# Design review: a minibinder against a YjjG family nucleotidase

The target is a noncanonical pyrimidine nucleotidase of the YjjG family, from Flavobacteriaceae: MAQLELTDIFFDLDHTLWDFEKNSEITFNLIFEKHSINIDLNSFMNVYRPVNFKYWNMYRRNQIDSENLRFYRLKEVFETLKIKSDKQLINLIAEEYINYLSDQIHLFPDAQLTLNYLANKYRLHIITNGFEKIQHKKIKSSKIDHFFETVTTAEGSGFKKPDQRIFEHALKKAKTHQHNSLMIGDSLEADIQGAKDFGMEAIYFGKKPNFEIDYVENLKDLKTVL

The starting design is an 81-residue minibinder: MSIEEFLEELLEELEEIMYELGQMMIIIYENDDDDDDDDDDELYKFLLRFSNKLRFIFWEIFMYMKDNGLLDGYDYWYDYF

Folding the sequences together gives this model.
């Protein structure tokens, strides 16, 4: 199956271009320093990651709303680490985290250079399960917004990956077709399988999986295959 | 059933248990308006310790499966904030 007519590349944002884990860690560090919270950042992040994952899974399953997710993920971490906190402090940190996170600028290595290379050959787009204003702020803050002709979000479209309807919406917005289009992302189910089920080509961004799939471990490797 | 299917089912069961524990902990916290009741404090602390043990087990299984490309039927989610 040849990619003779590839014209459009659709990227996931978080964990593909925008280094969410790094930016999250930096954001918490800034907040803890700002408020003189004496906490070992590595210990905090080691508890936070699985707790945050749990609450986001609950949110995905409609078992918690966003307000309670923001509060309880922090409350549980502080209680696990036996750090004194009250409701007012937790709410302050939760609000500042949201506000400061999307201001962070860190991309995965070689993202700018890779996007610059690909933009000379292809039209570039974003498909993200995130929120409209937040995702636009991330790409603007990290200075990659100018590379993308369209940005499709779950909030804006009303559907999320791997639902085929978000891919359909994105292709209509970009005025292109699935056989001319490539999806690049870090989620095997949402990005790769979702795109393939819709009829798009896909490249997984991440460590080599245990099964056969087109993949790159580093963004710069896209320049050798595209 | 394959080992991958077993581990995915185990993750889903652990998620359900952790969800139920989390809901109980939230209820105890929200009902704690005058806390001279040591029994509620001890129950909350027990549930937190138990939840932490399950979370540790869950996270180890999840990360093993993710790092080895074994999550083809399990949707994992990354936060957006």

Much of the target site is helical, mixing aromatic and nonpolar residues (F53, Y55, W56, M58, Y72) with basic ones (K54, R60, R61, K75) and acidic ones (E76, E79). Target loops add H15, N129 to F131, and K207 to F211. All structures and binding effects here are model predictions, and experiments might show otherwise.

Each candidate is made from the parent sequence, the best design up to that point, and compared with it.

## F62L

Binder F62, in the second helix, has no assignable contacts because the starting design is not placed reliably on the target. With F62L in place, predicted binding is weaker than for the parent sequence. The candidate's placement is also uncertain, so contacts cannot explain the loss, and F62 stays.

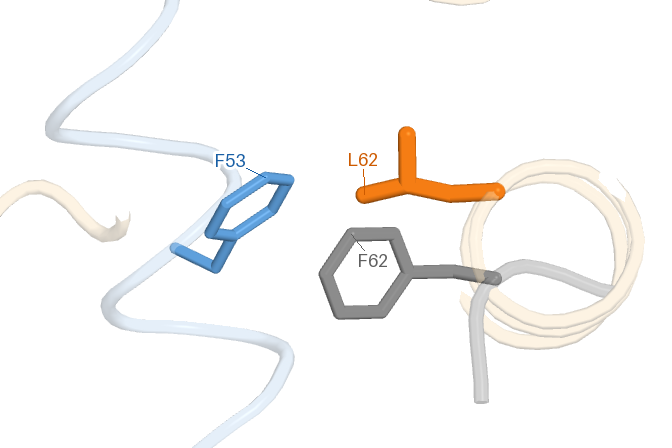
Binder F62L is shown near target F53, with the old side chain gray, the new one orange and the target residue blue. These views use one predicted model apiece and draw its polar contacts as dashes; only those that persist from model to model count as bonds in the text.

## E16Y

Binder E16 lies in the first helix, likewise without a reliable partner. The E16Y variant shows essentially unchanged predicted binding. Exchanging the acid for an aromatic ring leaves the binding mode unresolved, and the substitution is set aside.

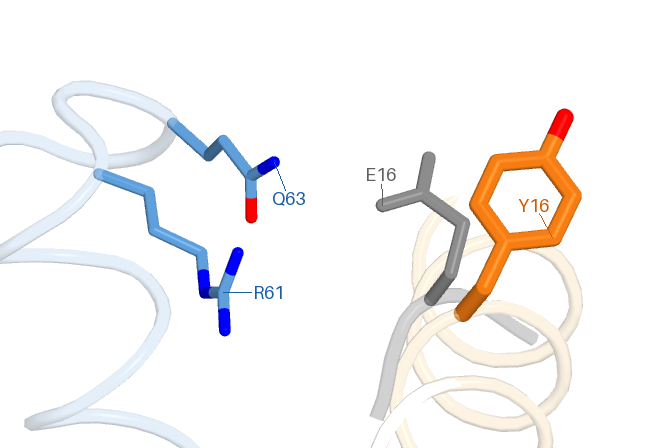
Binder E16Y is shown with target R61 and Q63.

## F62Y

This substitution adds a hydroxyl to binder F62, whose partners remain undefined. The computed verdict on F62Y is reduced binding. Phenylalanine thus fares better than either leucine or tyrosine, though no dependable complex shows why. The parent sequence stands.

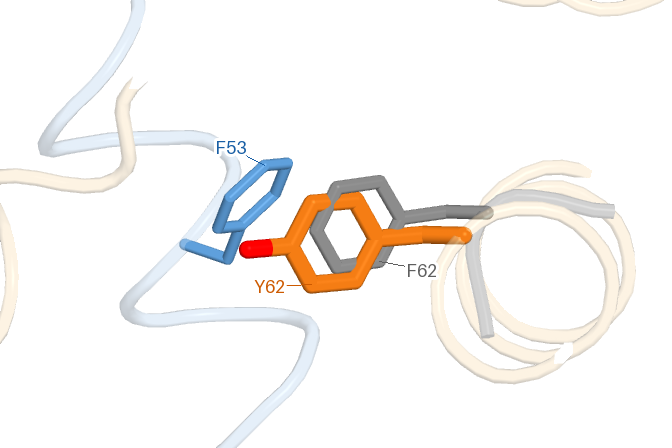
Binder F62Y is shown beside target F53.

## R55D

Binder R55, in the second helix, has no established contacts, and aspartate reverses its charge. With R55D in place, predicted binding is far stronger than for the parent sequence.

The binder now takes a well-defined position, with D55 resting against target P50 and K54 and forming a salt bridge with K54. Removing a long, positive side chain from beside that lysine may matter as much as adding the acid, which sits close to the like charge of target E76. R55D is carried forward.

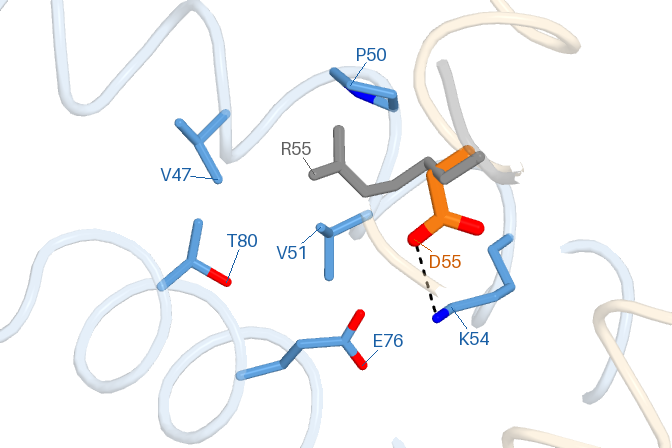
Binder R55D is shown among target P50, V51, K54 and E76.

## E4D and M25P

In the first helix, binder E4 grazes target N210 and binder M25 grazes target E76. The E4D and M25P variant shows greatly reduced predicted binding. The complex is no longer reliably defined. Proline lacks the backbone NH needed within a helix and is the likelier cause, but neither substitution is tested alone. Both are dropped.

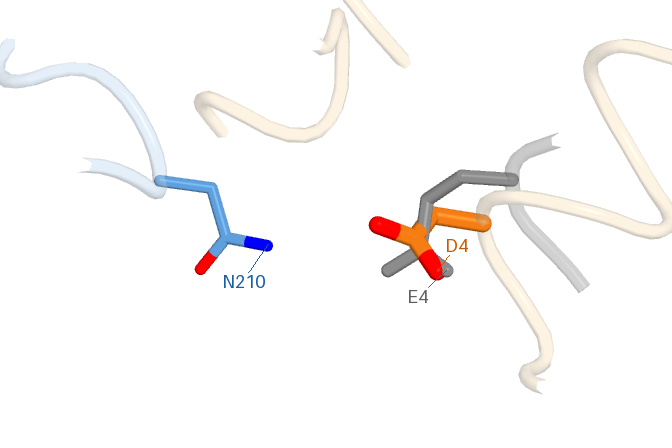
Binder E4D is shown next to target N210.

## D79Y and Y80M

In the binder's C-terminal loop, D79 lies against target F20 and hydrogen bonds to target N52 and W56. Binder Y80 contacts target W56, N129 and G130. The computed verdict on D79Y with Y80M is unchanged binding.

Y79 meets target H15, F20, E21 and W56, hydrogen bonding to H15 and E21. M80 contacts target D14, N129 and G130, with a backbone hydrogen bond to K138. Losses elsewhere, including binder Y44 against target E79, may offset these additions. Neither substitution is kept.

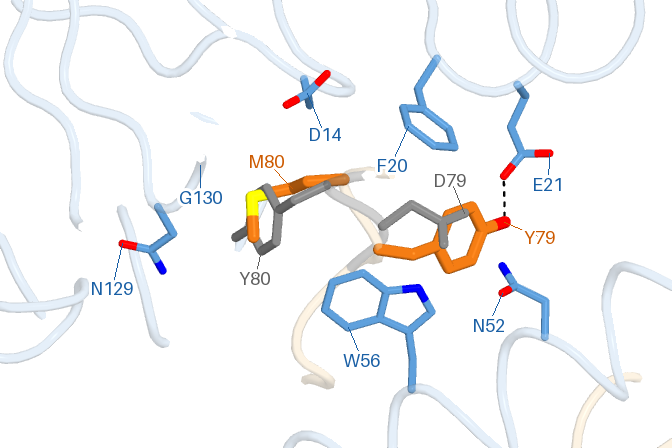
Binder D79Y and Y80M are shown with target D14, F20, E21, N52, W56, N129 and G130.

## F81I

The binder's terminal F81 nestles among target W56, R70, I98 and F131, with a backbone hydrogen bond to R73. With F81I in place, predicted binding is about the same as for the parent sequence. Isoleucine contacts target W56, I98, F131 and I134 and makes backbone hydrogen bonds to W56 and R73, suggesting that a ring is optional here. F81 stays.

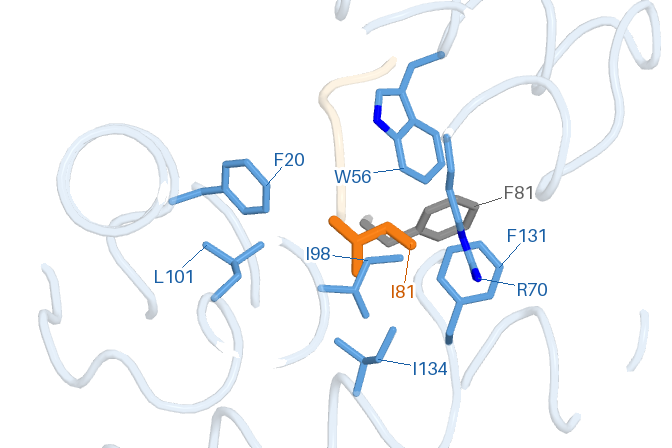
Binder F81I is shown among target W56, R70, I98, F131 and I134.

## Y29D and D72L

Binder Y29, in the first helix, lies against target F71, Y72 and K75, while binder D72, in the loop, has no lasting partner. The Y29D and D72L variant shows improved predicted binding.

D29 forms a salt bridge with target K75 and hydrogen bonds to target Y72, a bond that binder E30 loses, although it also approaches the acidic target E79. L72 settles against target F211. Charge pairing and added nonpolar contact are both plausible contributors, and their shares cannot be separated. Both substitutions enter the parent sequence.

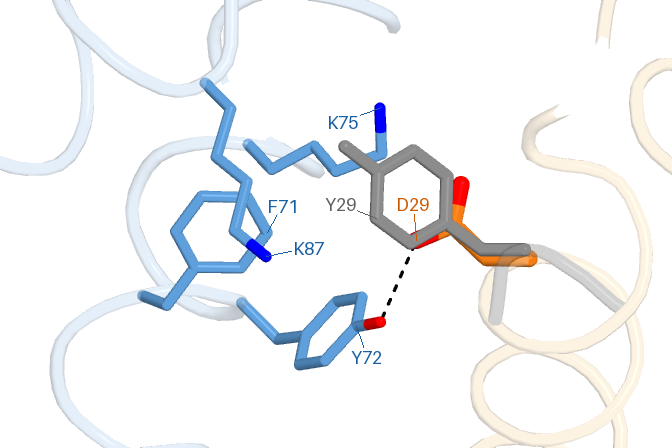
Binder Y29D is shown with target F71, Y72 and K75.

## N68W and Y80F

Binder N68, in the second helix, only brushes target K208 and N210, while binder Y80 contacts target W56, N129 and G130. The computed verdict on N68W with Y80F is reduced binding.

W68 makes only a glancing contact with target N210, and F80 trades target W56 for F131. Binder W77 also loses its backbone hydrogen bond to target N57. A large ring left with little to cover, or a less favorable loop arrangement, could be responsible. The pair is dropped.

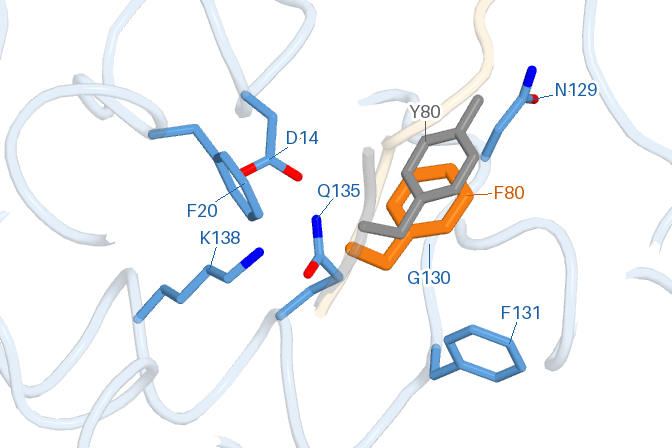
Binder Y80F is shown with target N129, G130, F131 and K138.

## E15R

Binder E15, in the first helix, forms a salt bridge with target R61. With E15R in place, predicted binding is weaker than for the parent sequence. R15 contacts target N57 and R61, bringing two positive charges together. That repulsion probably contributes, even though binder E12 takes up a salt bridge with R61. Binder W77 also loses contacts with target W56 and N57. E15 is retained.

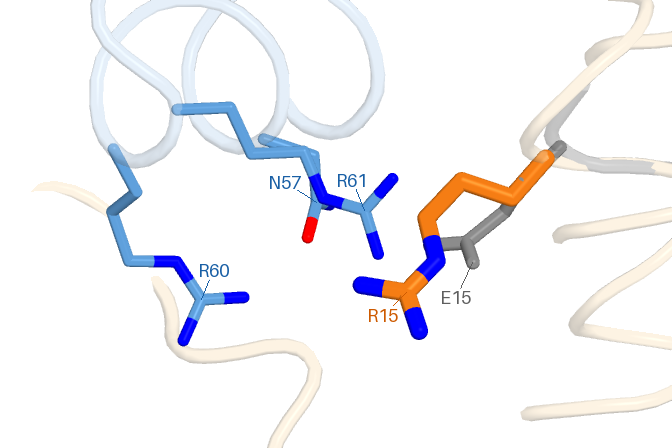
Binder E15R is shown with target N57, R60 and R61.

## G22A

Binder G22, in the first helix, scarcely reaches target M58. The G22A variant shows improved predicted binding. Alanine fits against target Y55 and M58. Its methyl group probably fills a small gap, and alanine also favors a helix more than glycine does. The gain comes although binder I26 loses contact with target I64, and binder L72 with target F211. G22A is carried forward.

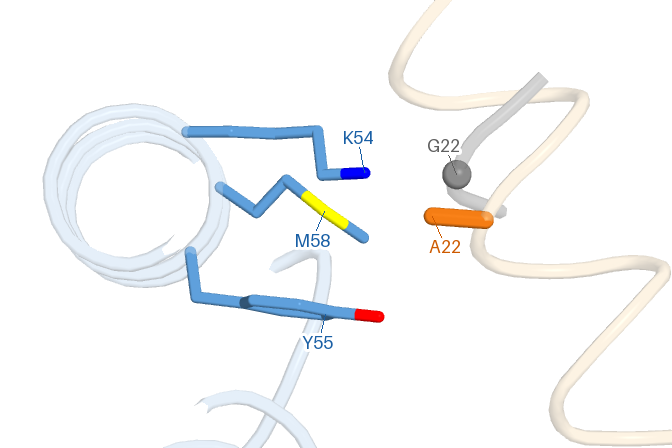
Binder G22A is shown with target K54, Y55 and M58.

## F58W

Binder F58, in the second helix, rests against target F53. The computed verdict on F58W is unchanged binding. The larger ring finds the same partner and apparently adds little. Elsewhere, binder Y19 gains a hydrogen bond to target N57 while binder W77 loses one. F58 stays.

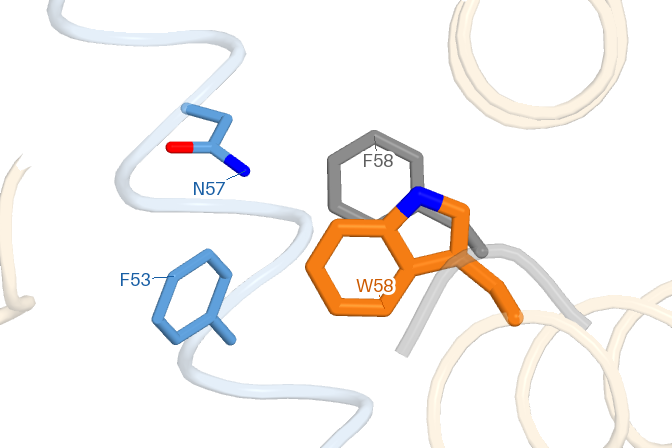
Binder F58W is shown with target F53 and N57.

## L70M and F81E

Binder L70, in the loop, has no persistent contact, while binder F81 sits among target W56, R70, I98 and F131. With L70M and F81E in place, predicted binding is about the same as for the parent sequence.

M70 just brushes target N210. E81 still contacts target W56 and I98 and forms salt bridges with target R70 and R73, which may compensate for the missing ring. Neither substitution is adopted.

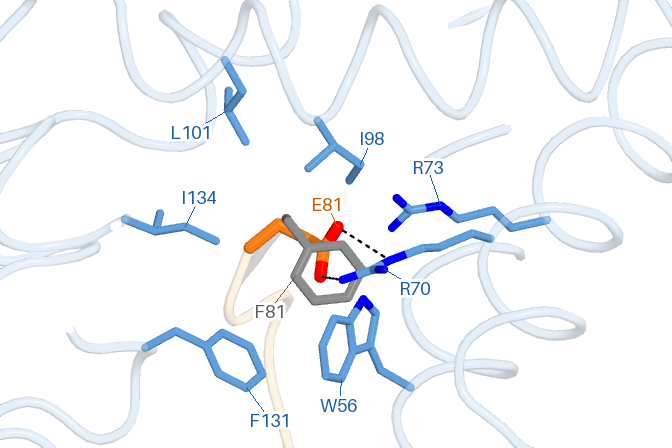
Binder F81E is shown with target W56, R70, R73, I98 and F131.

## G69Q

Binder G69, in the loop just past the second helix, has no regular partner. The G69Q variant shows unchanged predicted binding. Glutamine reaches target L188 and P209 and hydrogen bonds to the backbone of target K208 and N210. The cost of ordering a flexible side chain and stripping its water may cancel these contacts. G69 remains.

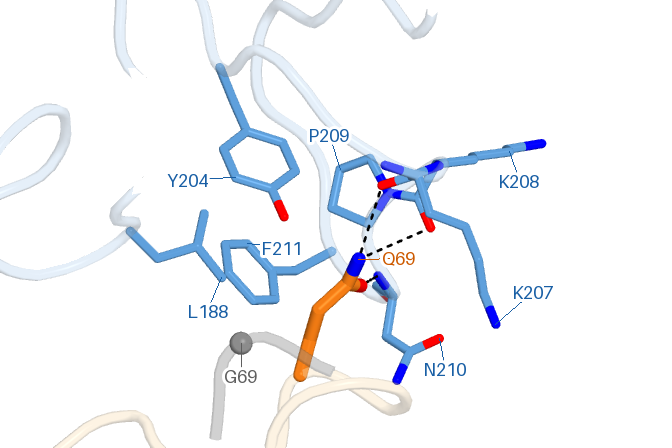
Binder G69Q is shown with target L188, K208, P209 and N210.

## D75A and D79G

In the loop, binder D75 holds target R60 through a salt bridge and a backbone hydrogen bond. Binder D79 contacts target F20 and W56 and hydrogen bonds to target N52. The computed verdict on D75A with D79G is improved binding.

A75 keeps the backbone bond and meets target E189, while G79 only skims target F20 and W56. The contacts alone do not explain the gain. Removing charge near an acidic or aromatic surface may help, as may greater backbone freedom, but neither substitution is isolated. Both are carried forward.

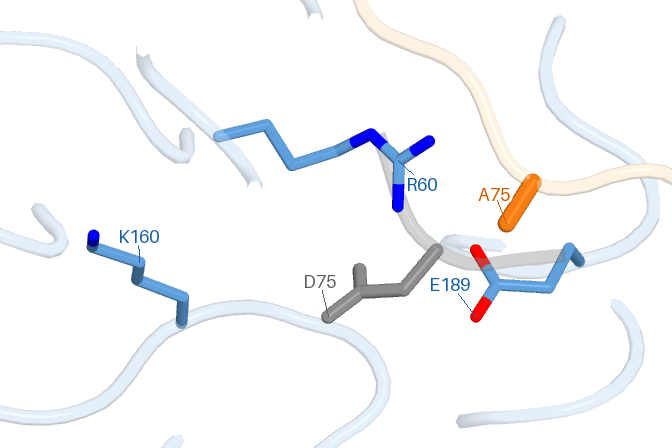
Binder D75A is shown with target R60, K160 and E189.

## I57L and F58H

In the second helix, binder I57 makes no sustained target contact and binder F58 rests against target F53. With I57L and F58H in place, predicted binding is about the same as for the parent sequence.

L57 also lacks a partner, and H58 still meets target F53, suggesting that several kinds of ring serve there. Binder Y19 loses its packing with target K54, N57 and R61, while binder M25 and D55 gain contacts. The pair is set aside.

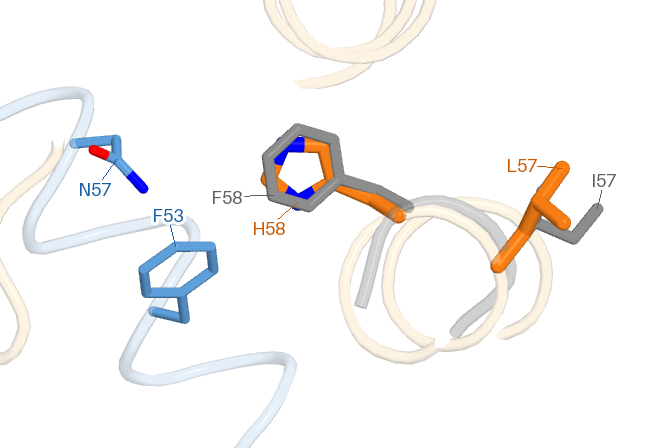
Binder F58H and I57L are shown with target F53 and N57.

## D55N and W77A

Binder D55 pairs with target K54, close to target E76. Binder W77 spreads across target W56, Y59, R60 and K160, with a backbone hydrogen bond to N57. The D55N and W77A variant shows unchanged predicted binding.

N55 still contacts K54 and now hydrogen bonds to E76, so relief of repulsion may balance the lost salt bridge. A77 keeps the backbone bond and the R60 contact. Neither the acid nor the indole appears indispensable, although opposing effects could be cancelling. The parent sequence stands.

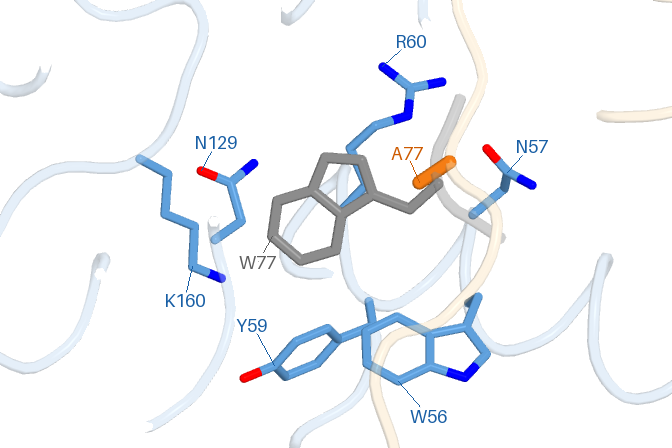
Binder W77A is shown with target W56, N57, Y59, R60 and K160.

## M18Q and F81E

Binder M18, in the first helix, lies against target K54, and binder F81 contacts target W56, R70, I98, F131 and I134. The computed verdict on M18Q with F81E is reduced binding.

Q18 still meets K54. E81 forms a salt bridge with target R70 but leaves F131 and I134. Binder Y19 loses its packing, though that carries no net penalty in the I57L and F58H candidate. Because F81E is tolerated alongside L70M, the more polar Q18 is a reasonable suspect, but the parent sequence differs between those candidates. Both substitutions are dropped.

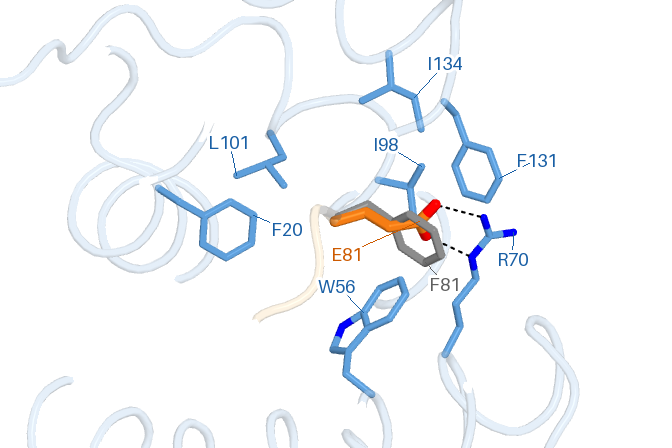
Binder F81E is shown among target W56, R70, I98, F131 and I134.

## The design with G22A, Y29D, R55D, D72L, D75A and D79G

The best design overall has a confidently modelled interface and is predicted to bind far better than the start: MSIEEFLEELLEELEEIMYELAQMMIIIDENDDDDDDDDDDELYKFLLRFSNKLDFIFWEIFMYMKDNGLLLGYAYWYGYF

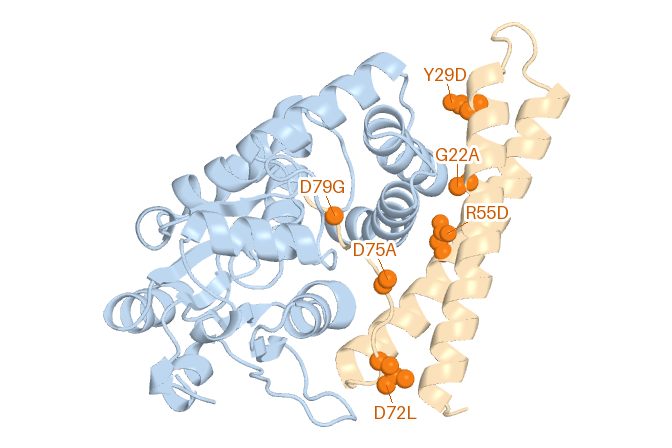
The whole complex is shown with the target pale blue, the binder pale orange and the side chains that differ from the start as orange spheres.

## What this target wants from a binder

The predictions most clearly favor replacing arginine at binder position 55 with a short polar residue facing target K54 and E76. Aspartate gives the large gain, and asparagine is tolerated alongside W77A. Further along the second helix, binder F58, W59 and F62 gather around target F53. Position 58 accepts other rings, whereas phenylalanine is preferred at 62, on evidence from poorly defined complexes.

On the first helix, the predictions favor an acid at binder 15 opposite target R61 and alanine at 22 against target Y55 and M58. From paired substitutions, they also favor aspartate at 29 near target K75 and, tentatively, methionine at 18 against target K54.

In the binder's loop, they favor leucine at 72 near target F211 and small, uncharged residues at 75 and 79, again only as parts of pairs. Binder W77, Y80 and F81 surround target W56, yet each can be replaced without a net loss in at least one candidate.

The predictions argue against arginine at binder 15 or 55, the N68W and Y80F combination, and probably proline within the first helix. Extra contacts alone, as with G69Q, do not ensure better predicted binding.